# Side-chain substitutions in a nanobody modelled against a radical SAM protein

The target was a radical SAM protein from Planctomycetota, possibly a single domain of it.

Target sequence: MADISLKSGGCIKFDLKAYDEGLNRALCGVTNKRTLENFERLSFYIKKRPVPPFLVASTLLVPGYVDEQEVEYLAKFIASLDRNIPYSLLAFYPHFYMDDLPTTSRMHALRCQDIARGAGLKHVRIGNVHLLGDAY

Starting nanobody, numbered sequentially along the chain: QVQLQESGGGLVQAGGSLRLSCAASGTISSRLRIGWYRQAPGKERELVAGIGRFGSTEYADSVKSRFTISRDNAKNTVYLQMNSLKPEDTAVYYCAAKTFEDVTGNYWGQGTQVTVSS

The predicted pose of the binder on its target:
Amino acid sequence: MADISLKSGGCIKFDLKAYDEGLNRALCGVTNKRTLENFERLSFYIKKRPVPPFLVASTLLVPGYVDEQEVEYLAKFIASLDRNIPYSLLAFYPHFYMDDLPTTSRMHALRCQDIARGAGLKHVRIGNVHLLGDAY
Amino acid sequence: QVQLQESGGGLVQAGGSLRLSCAASGTISSRLRIGWYRQAPGKERELVAGIGRFGSTEYADSVKSRFTISRDNAKNTVYLQMNSLKPEDTAVYYCAAKTFEDVTGNYWGQGTQVTVSS
């Protein structure tokens, strides 16, 4: 609820971890089906409103898990709904449960940004840029 | 490539019903969004109903509550059930799909004529 009230007119943010169901289960233990269904449904509803709330998507670039192909699938899915939905590619920093992974590579994030823009998305940014590395 | 084949059009009296079918090549999971559009003579093509990859539906205001879009994954087919038809529903109806191979445009069927007599 606080996230919806943080911006004038409302902002609904979705964390789209993966497009592939198996990968989503590997990353967070649950299916992505409901999340993707809700994102899709809300995008159709928002398009019919005269002053819609902002729908925003983000994806955490987990090294070795969220590759360029996954970003391409997510970006094409989002673009098929609305090319104006902002999409943030977030740099990953290792935590206790995934501390054997590097931080997101700068080159990987830049390639993913190009891929998402090539899929037709108009607003693609890389978040947490201070965490980017070059381990891969 | 995706190939789309519409069927089920025809002539029907006002108040009647028709069910349109759109058979698609390939698996339905490769398609991101499928829609029914219509075009009356001298008018622009307009979206009538759409169904997304995950089953969400949308409708033009002019057909809301009268038309229902649905899909049968086993048959790779999308349906448009049209009830309470009106003469203003007369048009060529087209099936269109967005796919992972090309999300920027639509793959279009050949169209099927629907004529509603008064």
């Amino acid at each position: 609820m606080a996230d919806i009230s943080l911006k004038s007119g409302g902002c609904i943010k979705f964390d789209l971890k993966a497009y592939d169901e198996g990968l989503n289960r590997a990353l967070c233990g649950v299916t992505n089906k409901r999340t993707l269904e809700n994102f899709e449904r809300l995008s159709f509803y928002i398009k019919k409103r005269p002053v819609p709330p902002f729908l925003v998507a983000s994806t955490l670039l987990v090294p070795g898990y969220v590759d360029e192909q996954e970003v391409e699938y997510l970006a094409k899915f989002i673009a098929s709904l609305d090319r104006n939905i902002p999409y943030s590619l977030l740099a990953f920093y290792p935590h206790f449960y995934m501390d054997d992974l590097p931080t997101t590579s700068r080159m990987h994030a830049l390639r993913c940004q190009d891929i998402a823009r090539g899929a037709g998305l108009k607003h693609v940014r890389i978040g947490n840029v201070h965490l980017l590395g070059d381990a891969y | 490539q995706v190939q789309l084949q519409e069927s089920g059009g025809g002539l029907v009296q006002a108040g009647g019903s028709l069910r349109l079918s759109c058979a698609a090549s390939g698996t339905i999971s490769s398609r991101l969004r499928i829609g029914w559009y219509r075009q009356a003579p001298g008018k622009e093509r307009e979206l009538v109903a759409g169904i997304g990859r995950f089953g969400s539906t949308e409708y033009a205001d002019s057909v809301k509550s009268r038309f229902t879009i649905s899909r049968d994954n086993a048959k790779n087919t999308v349906y448009l059930q049209m009830n309470s038809l009106k003469p203003e529903d007369t048009a060529v109806y087209y099936c269109a799909a967005k796919t992972f191979e090309d999300v920027t445009g639509n793959y279009w069927g050949q169209g099927t004529q629907v004529t509603v007599s008064s």

Every structure and binding outcome described here was computed, and none was measured.

Variant 1. F54→D, in the nanobody's CDR2, ranked far lower than the starting design, which served as the reference. F54 had rested against L36, E37, E40 and F77 of the target while its backbone hydrogen-bonded to E40. The variant could not be placed with confidence. Aspartate probably failed to cover the nonpolar surface, and it would have brought a negative charge close to two glutamates.

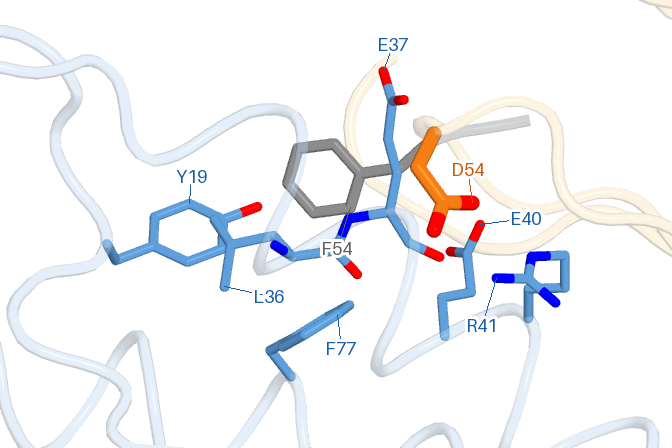
F54→D laid onto the earlier design's pose near target L36, E37, E40 and F77, with the old side chain in gray, the new one in orange and target residues in blue. Each close-up shows one of several predicted models, with close polar atoms joined by dashes; the text goes by what most predictions agree on, which may be fewer bonds.

Variant 2. With S56→N, also in CDR2, the modelled interaction became much weaker. Serine had fitted against target E40, R41 and F44, forming hydrogen bonds with E40 and the backbone of R41. Asparagine can also form hydrogen bonds, but no reliable complex emerged, which suggested that its larger amide lacked room.

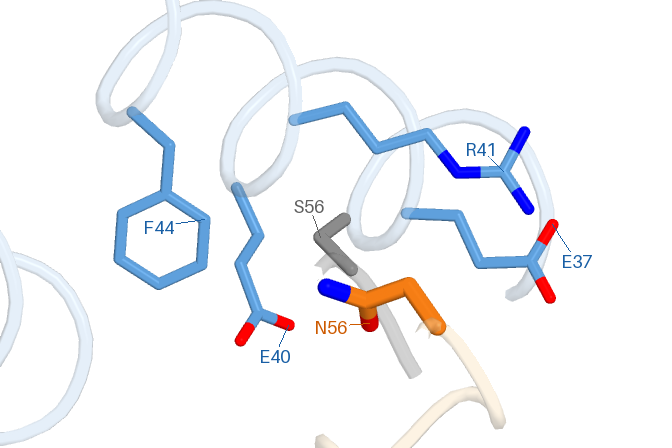
S56→N beside target E37, E40, R41 and F44.

Variant 3. F100→W, in CDR3, was predicted to bind far worse. The phenylalanine had lain against target Y19, Y73 and K76, with a backbone hydrogen bond to K76. Tryptophan preserved aromatic character yet left the binding geometry uncertain, perhaps because its fused rings were too broad for the site.

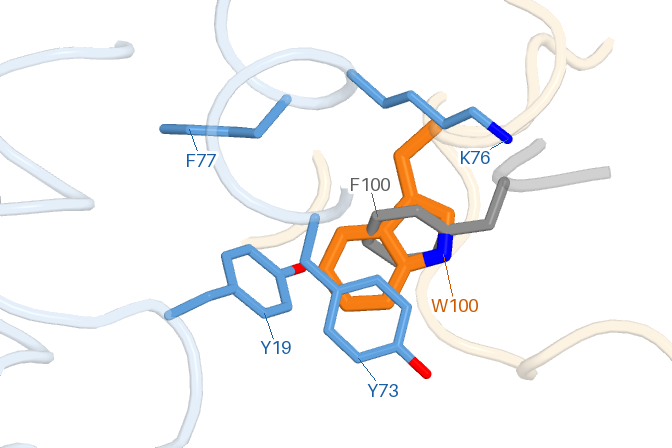
F100→W laid onto the earlier design's pose, with target Y19, Y73, K76 and F77.

Variant 4. F100→I likewise ranked far below the reference. No dependable model showed what replaced the ring's contacts with the two target tyrosines and K76. Hydrophobicity alone was apparently insufficient, and isoleucine's branch next to the backbone may have been an awkward shape here.

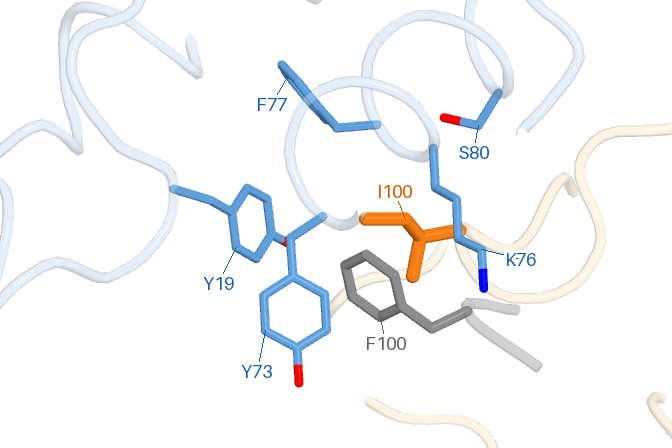
F100→I among target Y19, Y73, K76, F77 and S80.

Variant 5. The CDR3 substitution V103→M greatly weakened the modelled interaction. Valine had sat against K76, A79, S80 and A119, a mostly small-sided set of residues in the target's helices. The methionine variant had no well-defined placement, and a long, flexible side chain may have been hard to accommodate on so close a surface.

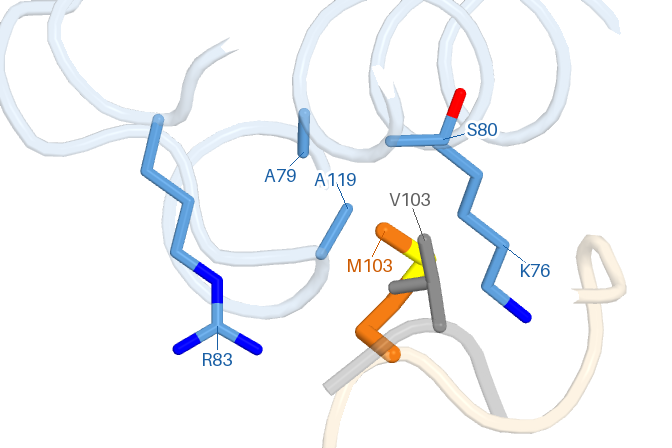
V103→M near target K76, A79, S80, R83 and A119.

Variant 6. F54→L was predicted to bind much worse, and its position on the target was uncertain. Unlike aspartate, leucine introduced no charge, so repulsion could not account for both losses at this position. The likelier common cause was removal of the flat ring that had spanned target L36, E37, E40 and F77.

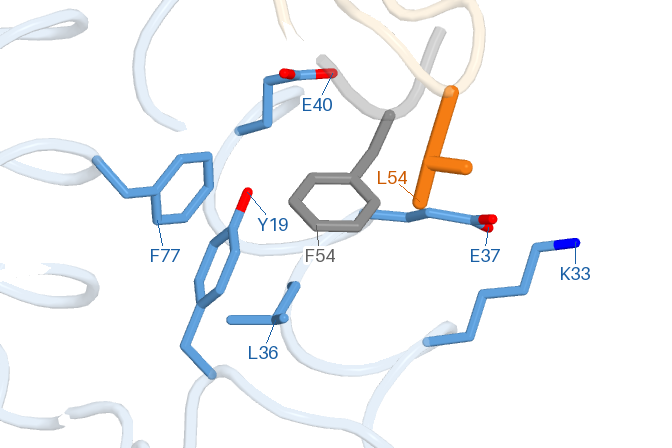
F54→L laid onto the earlier design's pose, with target Y19, L36, E37, E40 and F77.

Variant 7. S56→T ranked lower. Threonine reproduced serine's hydrogen bonds and its packing against target E40, R41 and F44, but contacts disappeared elsewhere. Nanobody L32 left target K76, while nanobody R33 lost its hydrogen bond to the backbone of target S80 and nanobody K98 no longer rested on that serine. The extra methyl group may have shifted the nanobody enough to loosen its other loops.

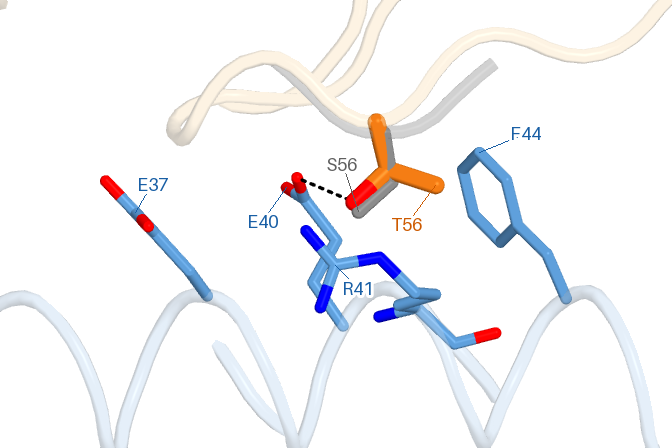
S56→T with target E37, E40, R41 and F44.

Variant 8. S56→A was predicted to bind better and became the reference. Alanine retained the backbone hydrogen bond to target E40 and the packing against E40, R41 and F44. It gave up both of the hydroxyl's hydrogen bonds, and nanobody R33 again lost its bond to target S80. The contacts alone therefore did not explain the gain. Together with the asparagine and threonine results, it suggested that small size mattered more here than hydrogen bonding.

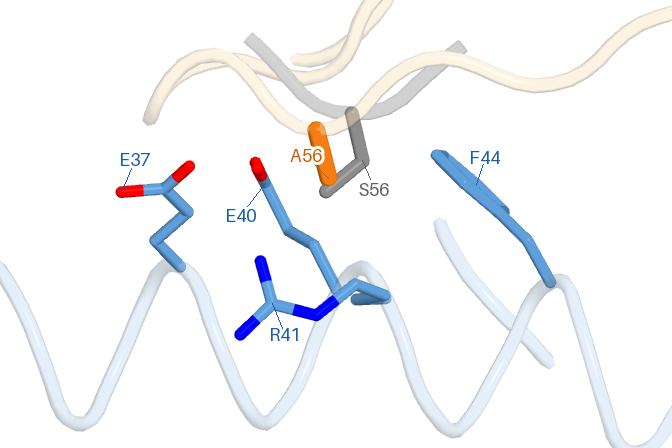
S56→A with target E37, E40, R41 and F44.

Variant 9. E58→K, made in CDR2 of the new reference, ranked far lower. Glutamate had leaned on target F44 and formed a salt bridge with K47. Reversing its charge gave no trustworthy complex, plausibly because an attractive pair had become two neighbouring lysines that repelled each other.

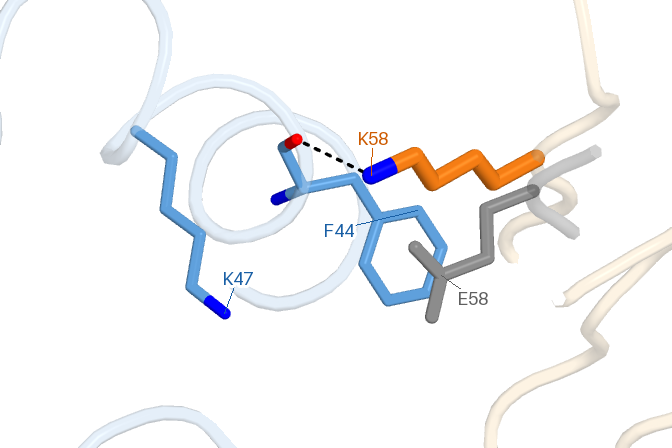
E58→K next to target F44 and K47.

Variant 10. After A56→L, the modelled interaction was far weaker and the nanobody's orientation was unresolved. Alanine had already reached target E40, R41 and F44 with a single methyl group. Since enlargement was unfavorable with both polar and nonpolar side chains, limited space was the simplest explanation.

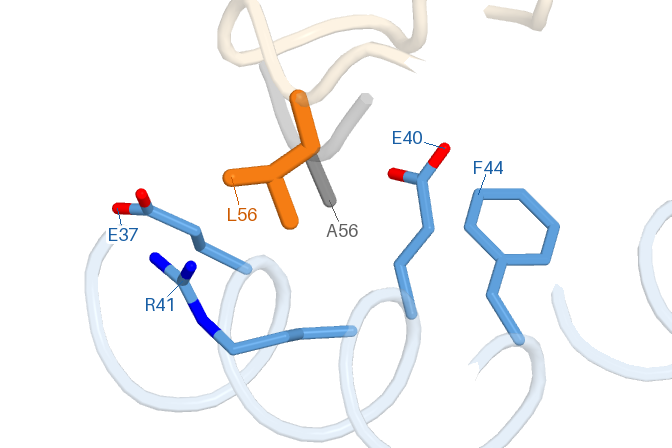
A56→L beside target E37, E40, R41 and F44.

Variant 11. R33→S, in CDR1, was predicted to bind worse. Arginine had lain against target F44, although its positive charge was close to target K47. Serine removed that potential repulsion but made no persistent contact with the target, and nanobody L32 also lost touch with target S80. The lost packing seemed to outweigh any electrostatic relief.

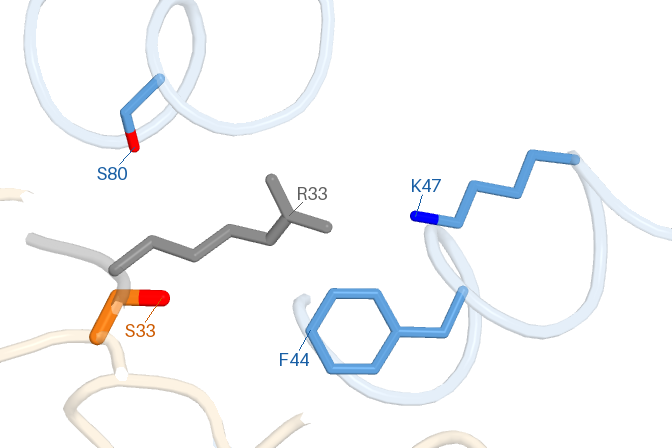
R33→S near target F44, K47 and S80.

Variant 12. F54→L, now tested alongside A56, again ranked far lower and yielded no reliable arrangement of the two proteins. In this reference the phenylalanine touched target Y19 as well as L36, E37, E40 and F77. The repeated outcome strengthened the inference that a smaller aliphatic group could not replace the ring.

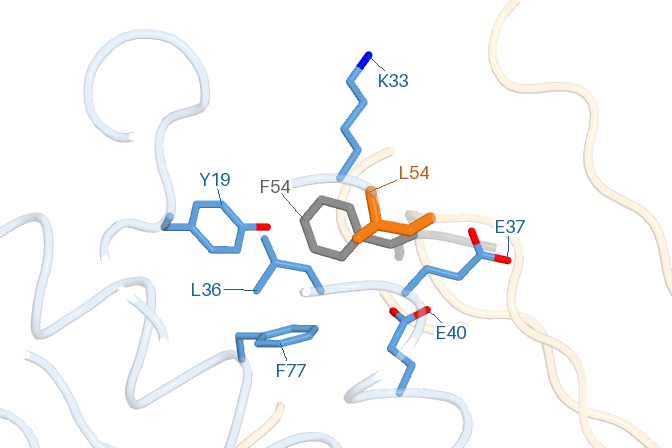
F54→L laid onto the pose of the earlier A56 design, with target Y19, L36, E37, E40 and F77.

Variant 13. V103→P strengthened the modelled interaction and was carried forward with A56. In the reference, valine had contacted only K76 and S80 of the target. Proline kept both contacts, and the adjacent nanobody residue T104 came to rest on target A79. Because its ring restricts the backbone, proline may have held CDR3 in a shape that presented this neighbour to the helix.

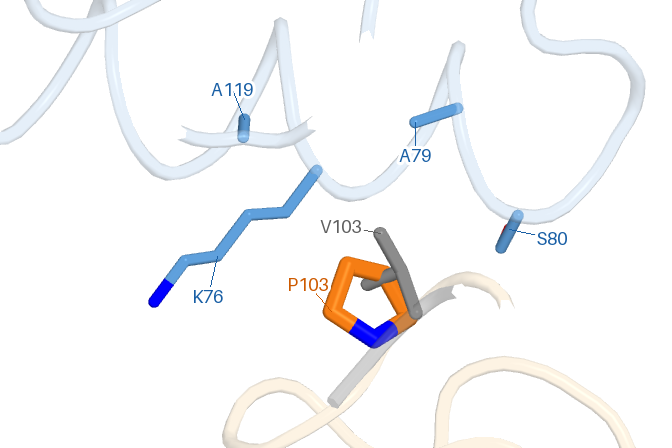
V103→P with target K76, A79, S80 and A119.

Variant 14. R33→W ranked higher, and the reference thereafter carried W33, A56 and P103. Tryptophan maintained the contact with target F44 without placing a positive charge near K47. Serine had also removed the charge but had lost the packing, so the advantage probably lay in being both neutral and large enough to reach the target's aromatic ring.

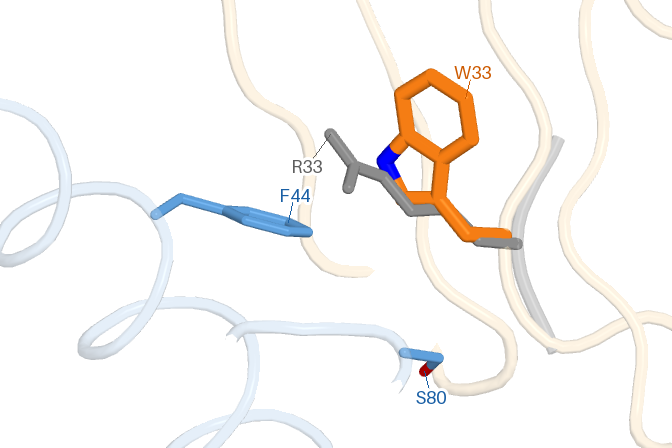
R33→W near target F44 and S80.

Variant 15. F100→L ranked about level with the reference, which kept its phenylalanine. Leucine lost the contact with target Y19 but preserved the packing on Y73 and K76 and the backbone hydrogen bond to K76. An aromatic ring thus appeared dispensable in this setting. Leucine branches farther from the backbone than isoleucine and may have fitted more readily, although the two were tested in different backgrounds.

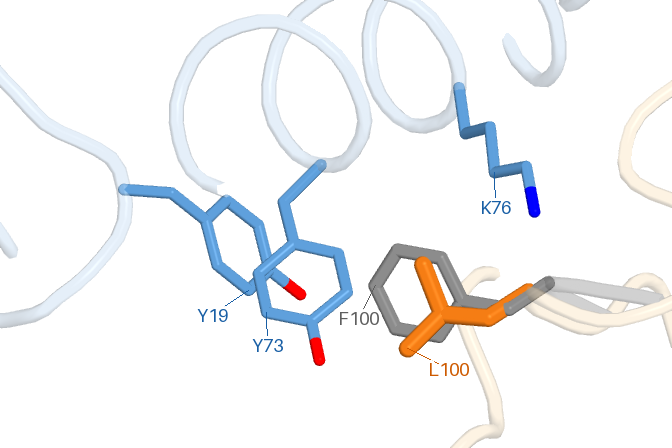
F100→L with target Y19, Y73 and K76.

Variant 16. The CDR2 substitution G52→I was predicted to bind far worse. Glycine had only grazed target E40 and F44, and with isoleucine no convincing complex was obtained. The sparse contact did not necessarily signal a cavity to fill: a branched side chain could have crowded the interface or distorted the loop bearing nanobody F54 and A56.

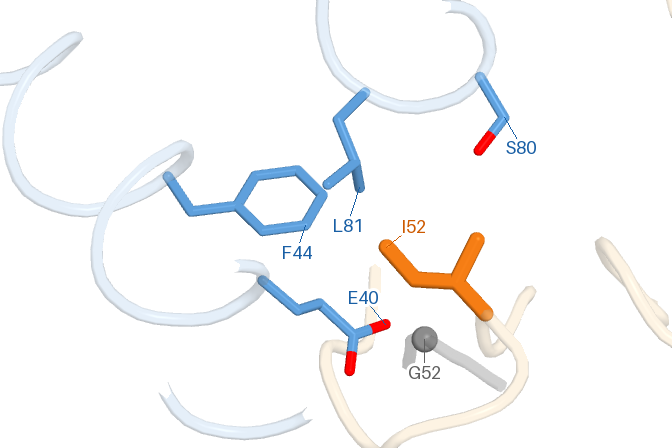
G52→I near target E40, F44, S80 and L81.

Variant 17. With P103→N, the modelled interaction grew weaker. Asparagine still touched target K76 and added hydrogen bonds to the backbones of K76 and A119. However, it lost proline's packing on target S80, and nanobody T104 parted from target A79. The new polar bonds apparently did not compensate for the lost packing and, perhaps, a more flexible loop.

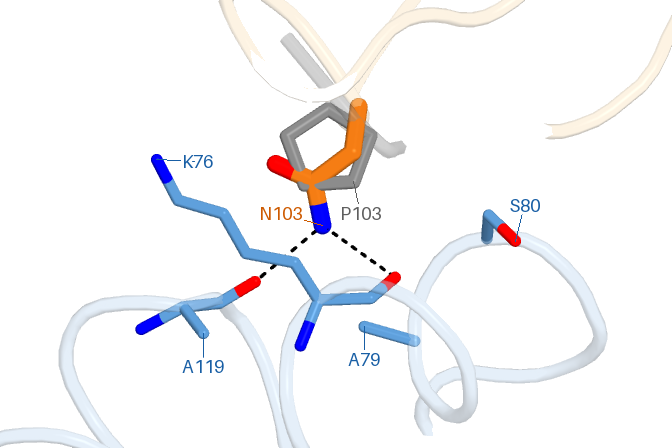
P103→N with target K76, A79, S80 and A119.

The best design overall was variant 14, which combined R33→W, S56→A and V103→P. It ranked far higher than the starting nanobody, and its interface was predicted with confidence.

Final nanobody sequence: QVQLQESGGGLVQAGGSLRLSCAASGTISSRLWIGWYRQAPGKERELVAGIGRFGATEYADSVKSRFTISRDNAKNTVYLQMNSLKPEDTAVYYCAAKTFEDPTGNYWGQGTQVTVSS

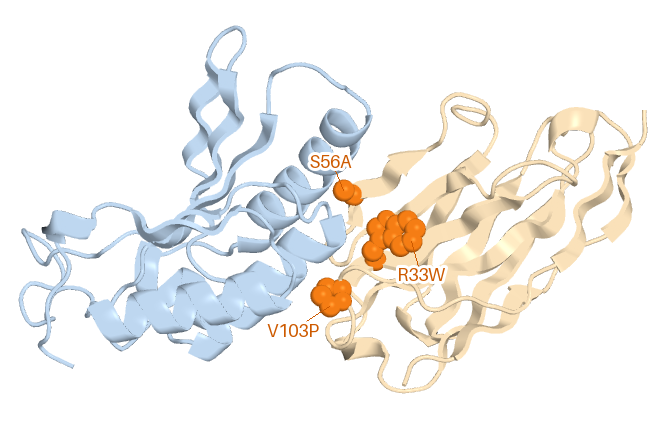
The whole final complex, with the target in pale blue, the nanobody in pale orange and the side chains that differ from the start as orange spheres.

Against the helical surface around target E40, the predictions favored a close-fitting CDR2, with backbone hydrogen bonds from nanobody residues 53 to 56 converging on that glutamate. This arrangement called for phenylalanine at 54, covering target L36 and F77, and very little bulk on either side, with glycine at 52 and alanine at 56. Around target F44 and K47, the models preferred a large, neutral aromatic residue at nanobody position 33 and an acidic one at 58. Nanobody D61 formed a further salt bridge with target K48, though it was never varied.

For the surface from target Y73 to S80, the predictions favored phenylalanine at nanobody position 100, with leucine comparable in the final background, and a compact, rigid proline at 103. They disfavored enlarging residues 52 or 56, replacing the ring at 54, placing positive charge near target K47, and shrinking residue 33 out of reach of target F44. Tryptophan or isoleucine at 100 and methionine or asparagine at 103 also ranked lower. Overall, the models favored fitted shape and compatible charge over additional side-chain hydrogen bonds.